# Substitutions in a minibinder against a DsbA family oxidoreductase

The target was a bacterial DsbA family oxidoreductase.

Target sequence: MGKTELAVTVFSDYICPFCYIGDRRLSRLAEHFDLKVDWRYLEIHPDTPSEGMPVSDLGYPPEQWRKMMEHLSRMASEENISLAEREITTNSHRALLLAEAAKEEGAEVFCSLSGKLFGAFFGEGRNIGDDSVLRALAEEAGVRPEVVERAWSEQAYEEKLRSNREFAAQLGITGVPTFLIGNRILAGAVPAEMLLAAARESRTSSL

Starting binder sequence: MDDEKDYVPAMFPDPEDNAPIMVLVGRSKDDPSVFYAISPANKKPSEKLKEKIRKFLEQYGLDLDDFL

In silico complex, binder last:
């Protein structure tokens, strides 16, 4: 008998470093469960240009930014995430459409692409708003070129992003990452222990 | 400096389409949770933004008004 199946819904964006941490923390549950993750993409900064923009232009006070980056560094280190010094941020819209379409390629290809999107942006400092970068990552993950083109041309993927915003609003979800496990809504990149506790509660409540 | 281990970070879209707000809730071993947030341009949060942060803090037993 294999691992118990666990359904998890995750609201996420690939330009959110806390979503990267949250994804890694969630993945630890795979030691105990067969995870079935419903990724619901929310675009946290839609006005960013696709060529990217300097992080310094976001207007965060420099000392507060430095302190936040120190906290981020510590949390990433705990999760064995290597962070590049990133000088830009970018628009995630086309990356999110690509990830949505890549679900059709099957779980292995989708999980590979999803991991590459986080890793390229945060680990390598690559602009995941750039179509040429996205095409390269898709090819490396095994996403067929025609699926990439459908991601950016078919209205259905745009409608999915809109549907995610509507669903989040109905649940009072206002930030990322956010996890739904059983009847629990867990806002923020919570420690893996909290995710595991919620997972175990959902199993005992169903008995 | 920071030997606390129970940080919960989140990002919130700004309803006015400025850069997102980054929020961090931390806990010490013997003390109530610590709230730390950064926003663009050192401006006071809008009422819409305050409501988003308030909902997040409520999940951790914190009241935004204790920090304003």
């Amino acid at each position: 008998m294999g691992k118990t199946e666990l359904a998890v819904t995750v609201f996420s964006d690939y330009i959110c470093p806390f979503c990267y941490i949250g994804d890694r923390r969630l993945s630890r549950l795979a030691e105990h469960f067969d995870l079935k993750v419903d990724w619901r993409y929310l675009e946290i900064h839609p006005d960013t240009p696709s060529e990217g923009m300097p992080v310094s232009d976001l207007g965060y006070p420099p000392e507060q930014w430095r302190k936040m980056m120190e906290h981020l560094s510590r949390m990433a280190s705990e999760e064995n995430i290597s962070l590049a010094e990133r000088e830009i941020t970018t628009n995630s819209h086309r990356a999110l459409l690509l990830a949505e379409a890549a679900k059709e390629e099957g779980a292995e290809v989708f999980c590979s692409l999803s991991g590459k999107l986080f890793g390229a942006f945060f680990g390598e400092g690559r602009n995941i708003g750039d179509d040429s970068v996205l095409r390269a990552l898709a090819e490396e993950a095994g996403v067929r070129p025609e699926v990439v083109e459908r991601a950016w041309s078919e209205q259905a993927y745009e409608e999915k992003l809109r549907s995610n915003r509507e669903f989040a609003a109905q649940l009072g979800i206002t930030g990322v990452p956010t996890f739904l496990i059983g009847n629990r809504i867990l806002a923020g990149a919570v420690p893996a222990e909290m995710l595991l506790a919620a997972a175990r509660e959902s199993r005992t409540s169903s008995l | 400096m920071d030997d606390e281990k129970d940080y919960v970070p989140a990002m919130f879209p700004d309803p006015e389409d400025n850069a997102p707000i980054m929020v961090l809730v931390g806990r010490s071993k013997d003390d109530p949770s610590v709230f730390y947030a950064i926003s663009p341009a050192n401006k006071k949060p809008s009422e819409k933004l305050k409501e988003k942060i308030r909902k997040f803090l409520e999940q951790y037993g914190l009241d935004l008004d204790d920090f304003l």

All structures and binding effects here, however believable, were computed rather than measured.

## The binder's strands and nearby loops

The first variant carried N42T, in a binder loop where the asparagine rested against target P61. It ranked lower than the starting design, which remained the baseline. No reliable pose emerged, leaving it unclear why threonine, which branches close to the backbone, suited this loop less well.

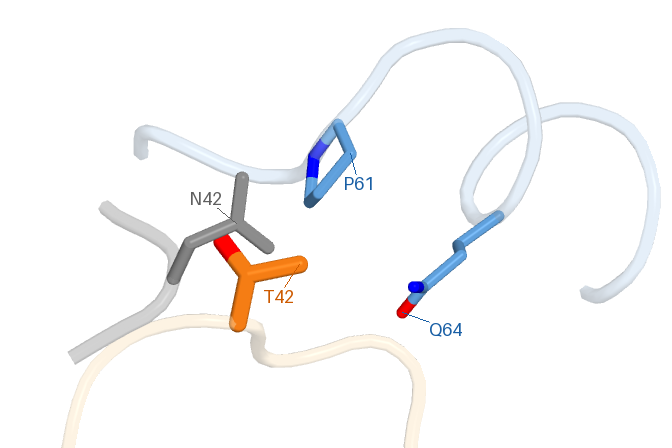
Binder substitution N42T near target P61 and Q64, with the old side chain in gray, the new one in orange and target residues in blue. In every panel, a dashed line is a polar contact in that particular model; the discussion ignores those that don't recur across predictions.

P9Y replaced a proline in the binder's first strand that lay against target F18, M75 and A189 and shared a backbone hydrogen bond with A189. The substitution was predicted to weaken binding. The variant could not be placed with confidence, but tyrosine may have been too large for a site that fitted proline's compact ring.

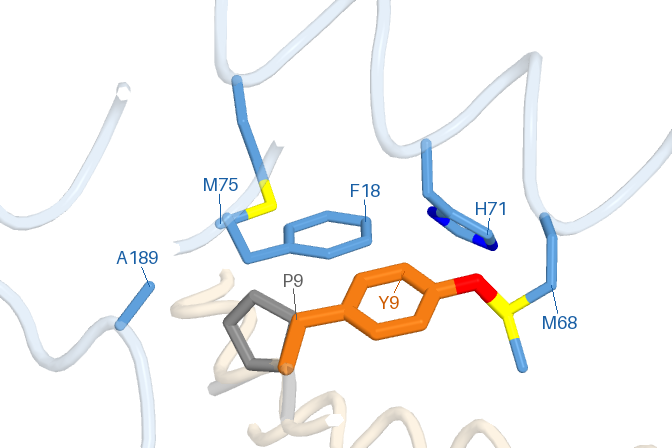
Binder P9Y with target F18, M68, H71, M75 and A189.

On the binder's second strand, M22K put lysine in place of a methionine nestled among target F18, Y60, W65 and M68. This variant ranked far lower than the baseline and gave no dependable structure. Burying a charge among aromatic and sulfur-containing side chains, with no acidic partner to compensate, was the likely cost.

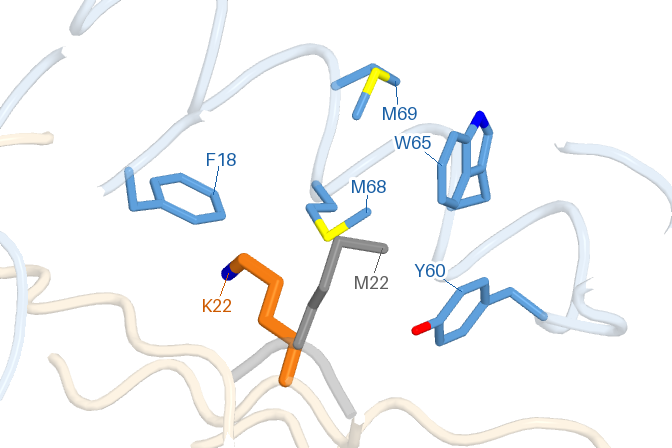
Binder M22K with target F18, Y60, W65, M68 and M69.

D17E lengthened an acidic binder loop residue that had no consistent contact with the target. The variant underperformed in silico, and its position on the target was uncertain. The charge was unchanged, and the contacts offered no explanation.

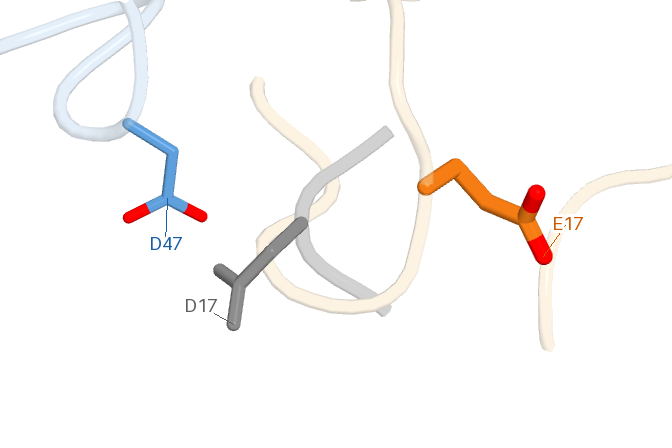
Binder D17E with target D47.

P9N exchanged the binder proline beside target F18, M75 and A189 for a small polar residue. Predicted binding weakened, and no trustworthy pose was obtained. An amide probably matched these nonpolar neighbors poorly, and asparagine also lacked the ring by which proline restrains the backbone.

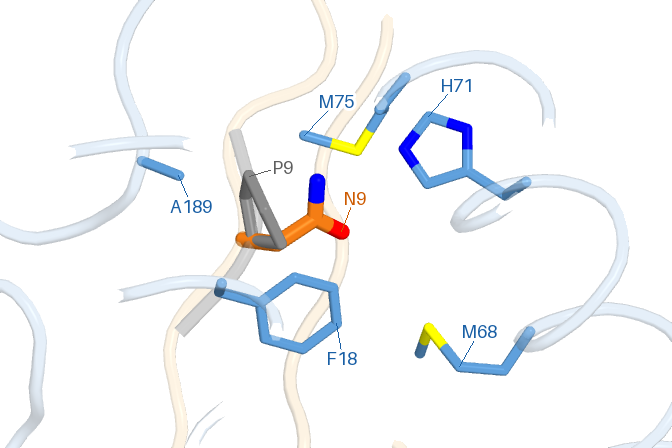
Binder P9N with target F18, M68, H71, M75 and A189.

Further along the binder's first strand, F12A removed an aromatic ring that lay over target T174 and G175. The variant underperformed by a wide margin in silico, with no well-defined complex. Because glycine leaves the backbone exposed, the flat ring may have covered a surface that alanine could not reach.

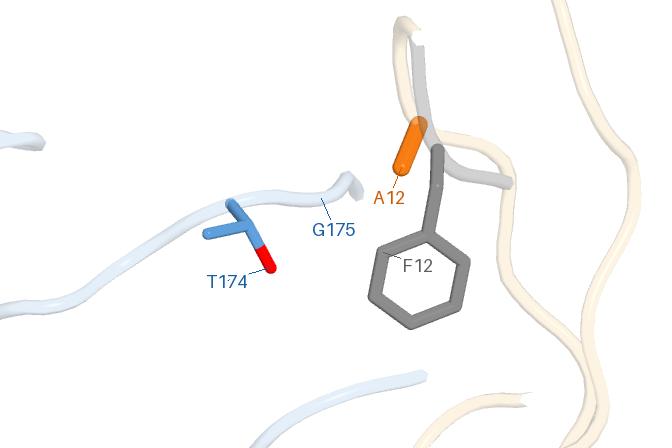
Binder F12A with target T174 and G175.

## The binder's helix and the loop beside target L58

L49M changed a leucine in the binder's first helix that made no regular contact with the target. This variant ranked higher and became the baseline, so later variants carried M49. The methionine made no lasting target contact either. An effect on the binder's own packing was possible, but the interface did not account for the gain.

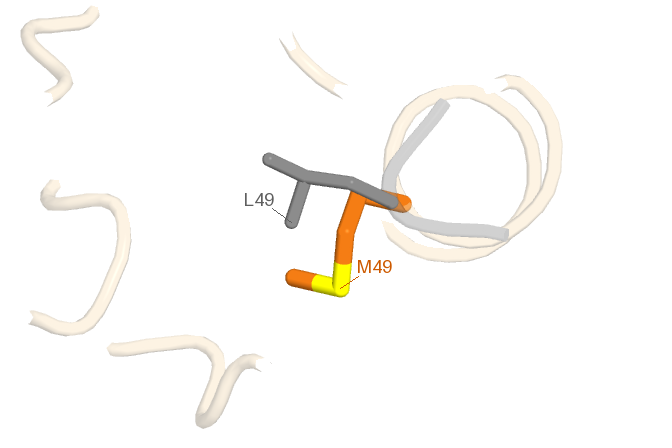
Binder L49M, with no target residue close enough to be drawn.

A19Q enlarged a binder loop alanine that touched target L58 and Y60. It ranked lower than the new baseline. The glutamine traded that packing for a hydrogen bond to the backbone of target L58. Elsewhere, binder N18 gained a backbone hydrogen bond to target H45, while binder M11 lost touch with target P17. The added polar bonds apparently did not repay the loss of a close nonpolar fit.

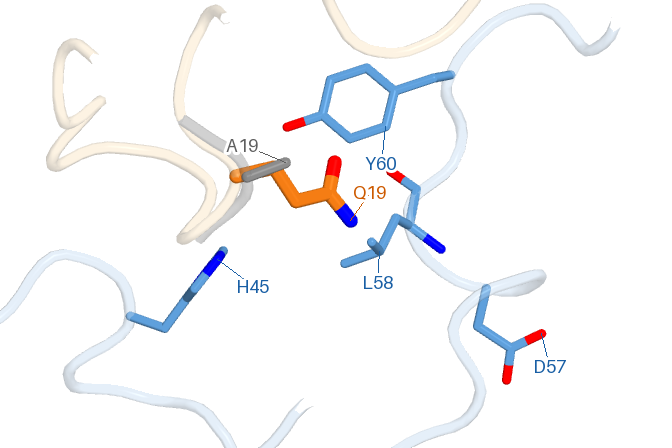
Binder A19Q with target H45, D57, L58 and Y60.

## The first strand along the target's loops

F12T placed threonine where the binder's phenylalanine covered target T174 and G175. The substitution was predicted to weaken binding greatly, and the complex could not be modelled reliably. Threonine's methyl and hydroxyl groups seemed no more able than alanine to stand in for a broad ring.

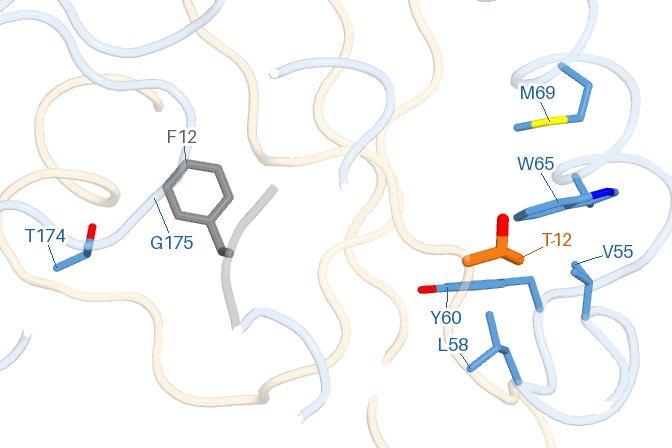
Binder F12T laid onto the earlier design's pose, with target residues including L58, Y60, W65, T174 and G175.

M11H altered a binder strand residue that packed against target C16, P17, F18 and I44 and formed a backbone hydrogen bond with target V176. The variant underperformed the baseline in silico. Histidine nevertheless kept all these contacts, and binder N18 gained a backbone hydrogen bond to target H45, so the contacts alone did not explain the result. Flexible, nonpolar methionine may simply have suited this hydrophobic patch better than a rigid, polar ring.

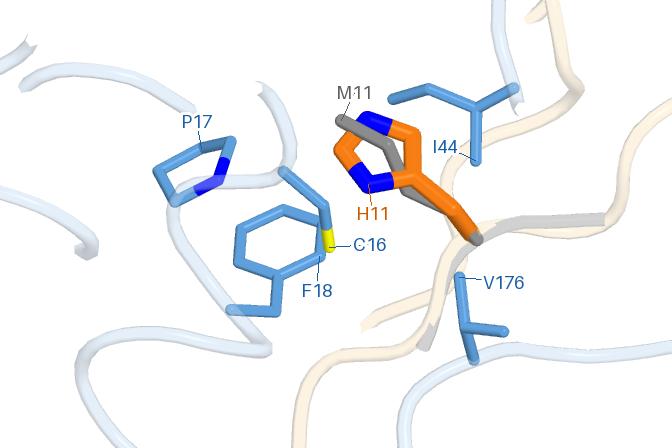
Binder M11H with target C16, P17, F18, I44 and V176.

V8I added a carbon to a binder valine that, in the baseline, touched target G188 and V190. The substitution was predicted to strengthen binding and joined L49M in the baseline. Isoleucine kept those neighbors and reached target P191, a contact that valine had made in the starting design. Binder N18 also gained a backbone hydrogen bond to target H45, and binder Y36 met target K67. Fuller nonpolar coverage of the target loop was a plausible reason for the improvement.

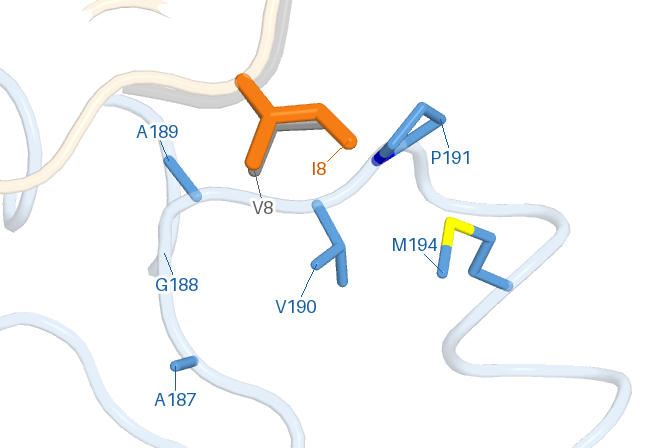
Binder V8I with target residues including G188, V190 and P191.

## Around target H45 and Y60

M22F introduced an aromatic ring where the binder's methionine contacted target F18, Y60, W65 and M68. It ranked about level with the baseline and was not kept. Phenylalanine held the same neighbors, suggesting that this pocket accepted more than one large hydrophobic shape.

Other contacts shifted in both directions. Binder R27 formed a salt bridge with target E193, and binder P20 and N42 met target I44 and Y60, respectively. Meanwhile, binder N18 lost its backbone bond to target H45, and binder Y36 and I38 parted from target K67 and Y60.

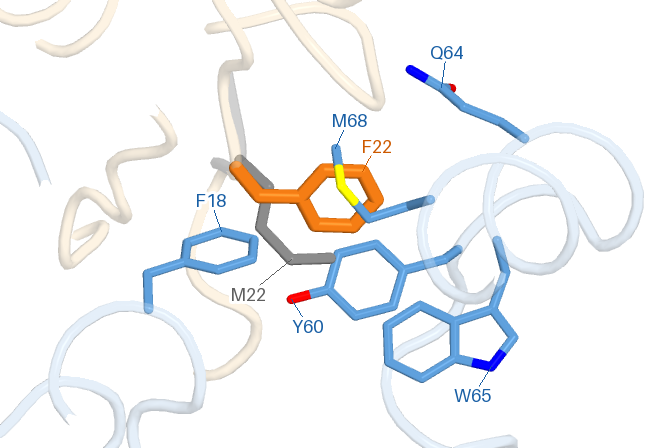
Binder M22F with target F18, Y60, Q64, W65 and M68.

P20Q replaced a binder loop proline that leaned on target H45 and hydrogen-bonded through its backbone to target Y60. The variant ranked far lower. Glutamine preserved both interactions and even added a hydrogen bond to target H45. However, nearby binder N18 lost its packing and backbone bond with that histidine, along with its bond to the backbone of target D47. Proline had probably held the loop in a shape that let its neighbors engage.

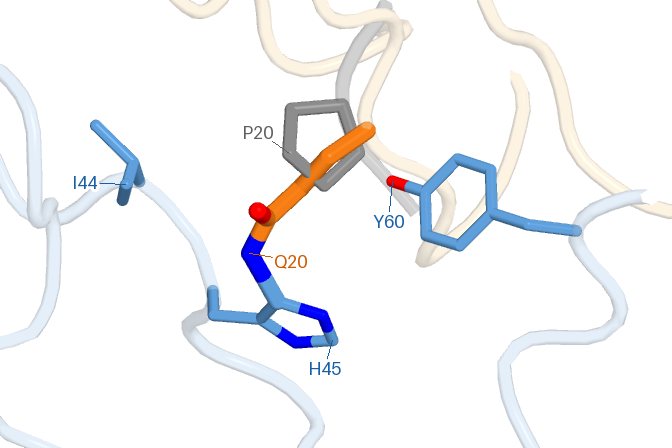
Binder P20Q with target I44, H45 and Y60.

## The target loops around G188 and T174

I8E put a carboxylate where the binder's isoleucine lay against target G188, V190 and P191. Predicted binding weakened sharply, and no convincing pose was found. A charged group was presumably ill suited to a surface that had accommodated nonpolar valine and isoleucine.

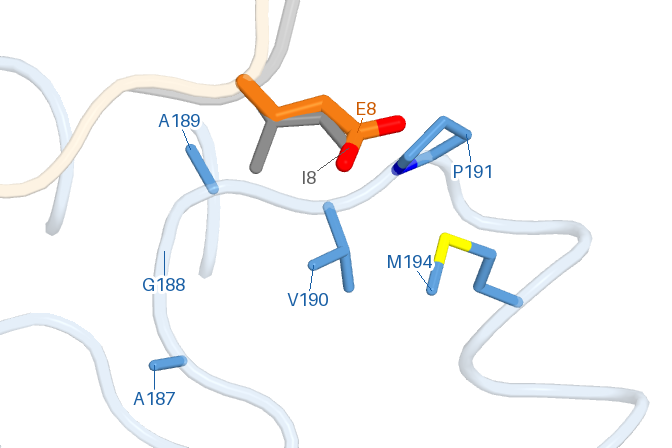
Binder I8E with target residues including G188, V190 and P191.

P9I brought a branched hydrophobic residue to the binder site that touched target F18, M75 and A189. In silico, it underperformed the baseline severely. Isoleucine kept the backbone bond to target A189 and the contact with F18, but packed against target M68 instead of M75 and A189. Binder M11 and M22 lost their respective contacts with target P17 and F18, and binder N18 lost its backbone bond to target H45, although binder Q59 gained a bond to the backbone of target I185.

With aromatic, polar and aliphatic replacements all ranking lower, the position appeared to depend on proline's particular shape and rigidity.

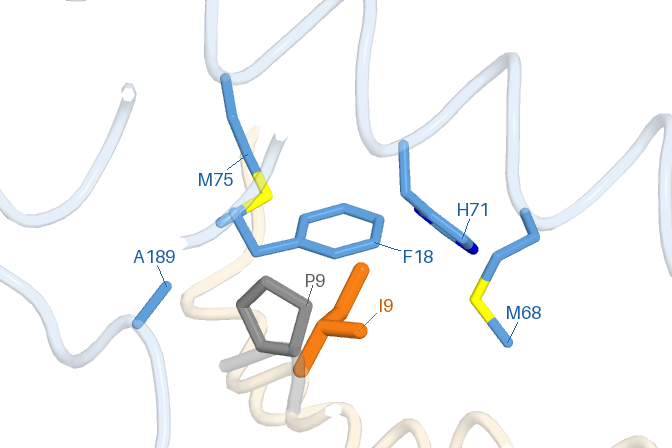
Binder P9I with target F18, M68, H71, M75 and A189.

F12S swapped the binder ring over target T174 and G175 for a short hydroxyl side chain. The variant ranked far below the baseline, and its binding arrangement remained unresolved. Together with the alanine and threonine variants, it suggested that small residues could not replace the ring's packing, whether against the target or within the binder.

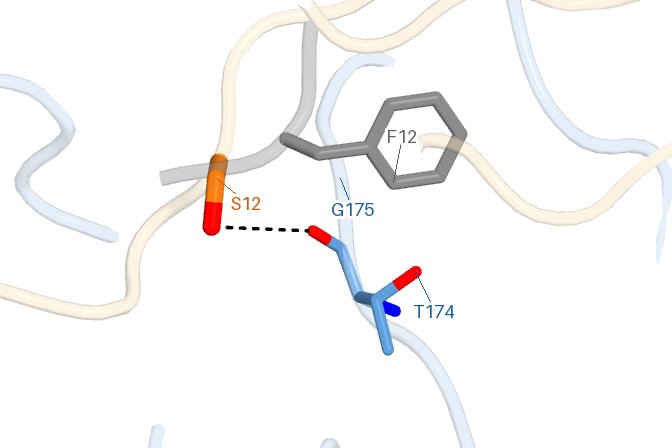
Binder F12S with target T174 and G175.

K52D reversed the charge of a binder helix residue that rested on target T174. Predicted binding was essentially unchanged, and the baseline kept its lysine. Aspartate still touched T174 and added a hydrogen bond to it. The target's uncharged threonine seemed to accept a neighbor of either charge.

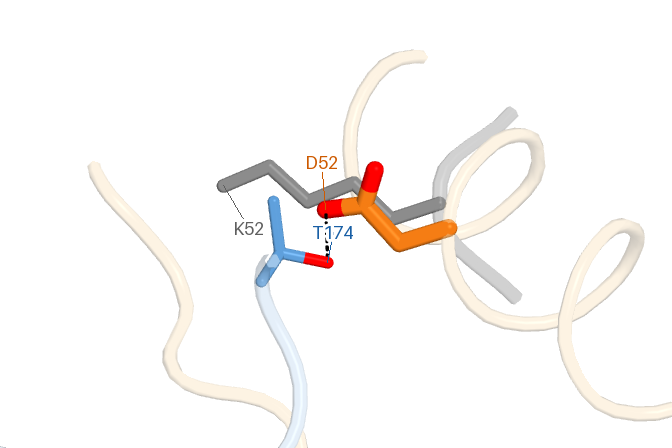
Binder K52D with target T174.

## The binder's third strand

P40I replaced a proline in the binder's third strand that only grazed target L58, G59 and Y60. This variant far outperformed the baseline in silico, and the substitution was kept. Isoleucine itself merely brushed target Q64 and M68, but new packing appeared elsewhere: binder M22 against target M69, binder R27 against target M194, and binder A41 against target Q64. Binder Y7 lost contact with target H71, and binder N18 gave up its packing on target H45 and its bond to the backbone of target D47.

The benefit was therefore probably indirect. Proline lacks a backbone amide hydrogen and often distorts strands, so replacing it here may have let the sheet settle more favorably against the target.

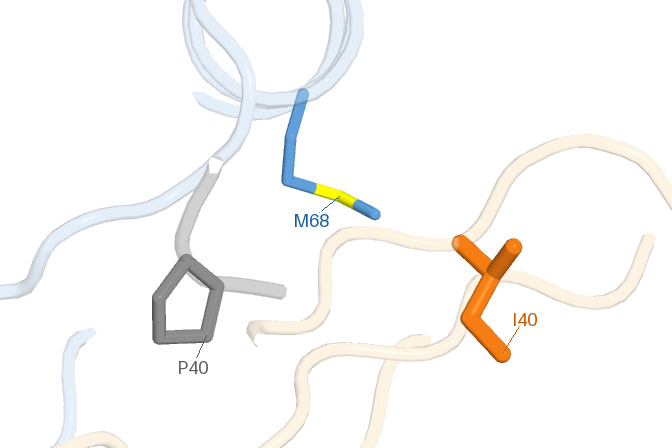
Binder P40I with target M68, shown with the old binder laid onto the new pose.

## The interface as a whole

The best design combined L49M, V8I and P40I, and it ranked far higher than the starting design.

Final binder sequence: MDDEKDYIPAMFPDPEDNAPIMVLVGRSKDDPSVFYAISIANKKPSEKMKEKIRKFLEQYGLDLDDFL

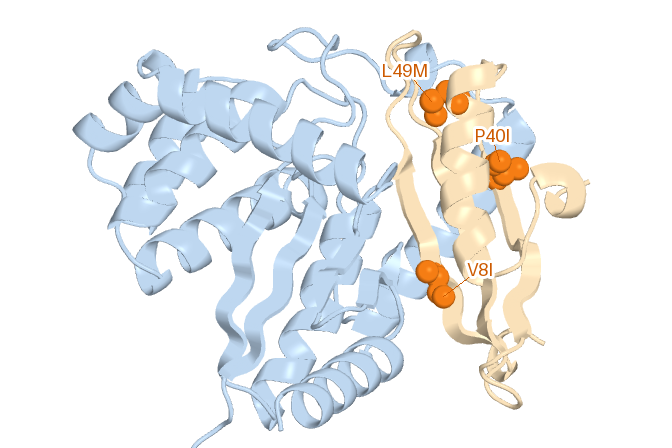
The whole final complex, with the target in pale blue, the binder in pale orange and side chains that differ from the start as orange spheres.

In this confidently modelled complex, the binder's first strand carried much of the interface, with backbone hydrogen bonds from P9 to target A189 and from M11 to target V176. Along that strand, the predictions favored isoleucine at position 8 against target G188, V190 and P191, and proline at 9 against target F18 and M75. They also favored methionine at 11 beside target C16, P17 and I44, and phenylalanine at 12 over target T174 and G175.

Beyond that strand, they favored alanine at binder position 19 and proline at 20, next to target L58, Y60 and H45. Methionine or phenylalanine suited binder position 22, in the pocket lined by target F18, Y60, W65 and M68. Isoleucine at binder position 40 and methionine at 49 were preferred despite little or no direct contact, while position 52 tolerated either lysine or aspartate.

The predictions argued against burying charge at binder positions 8 or 22, shrinking F12, replacing P9 or P20, and putting polar residues at 11 or 19. Even the mild binder substitutions D17E and N42T were disfavored. Overall, they favored well-fitted nonpolar side chains on a suitably shaped backbone over extra side-chain hydrogen bonds.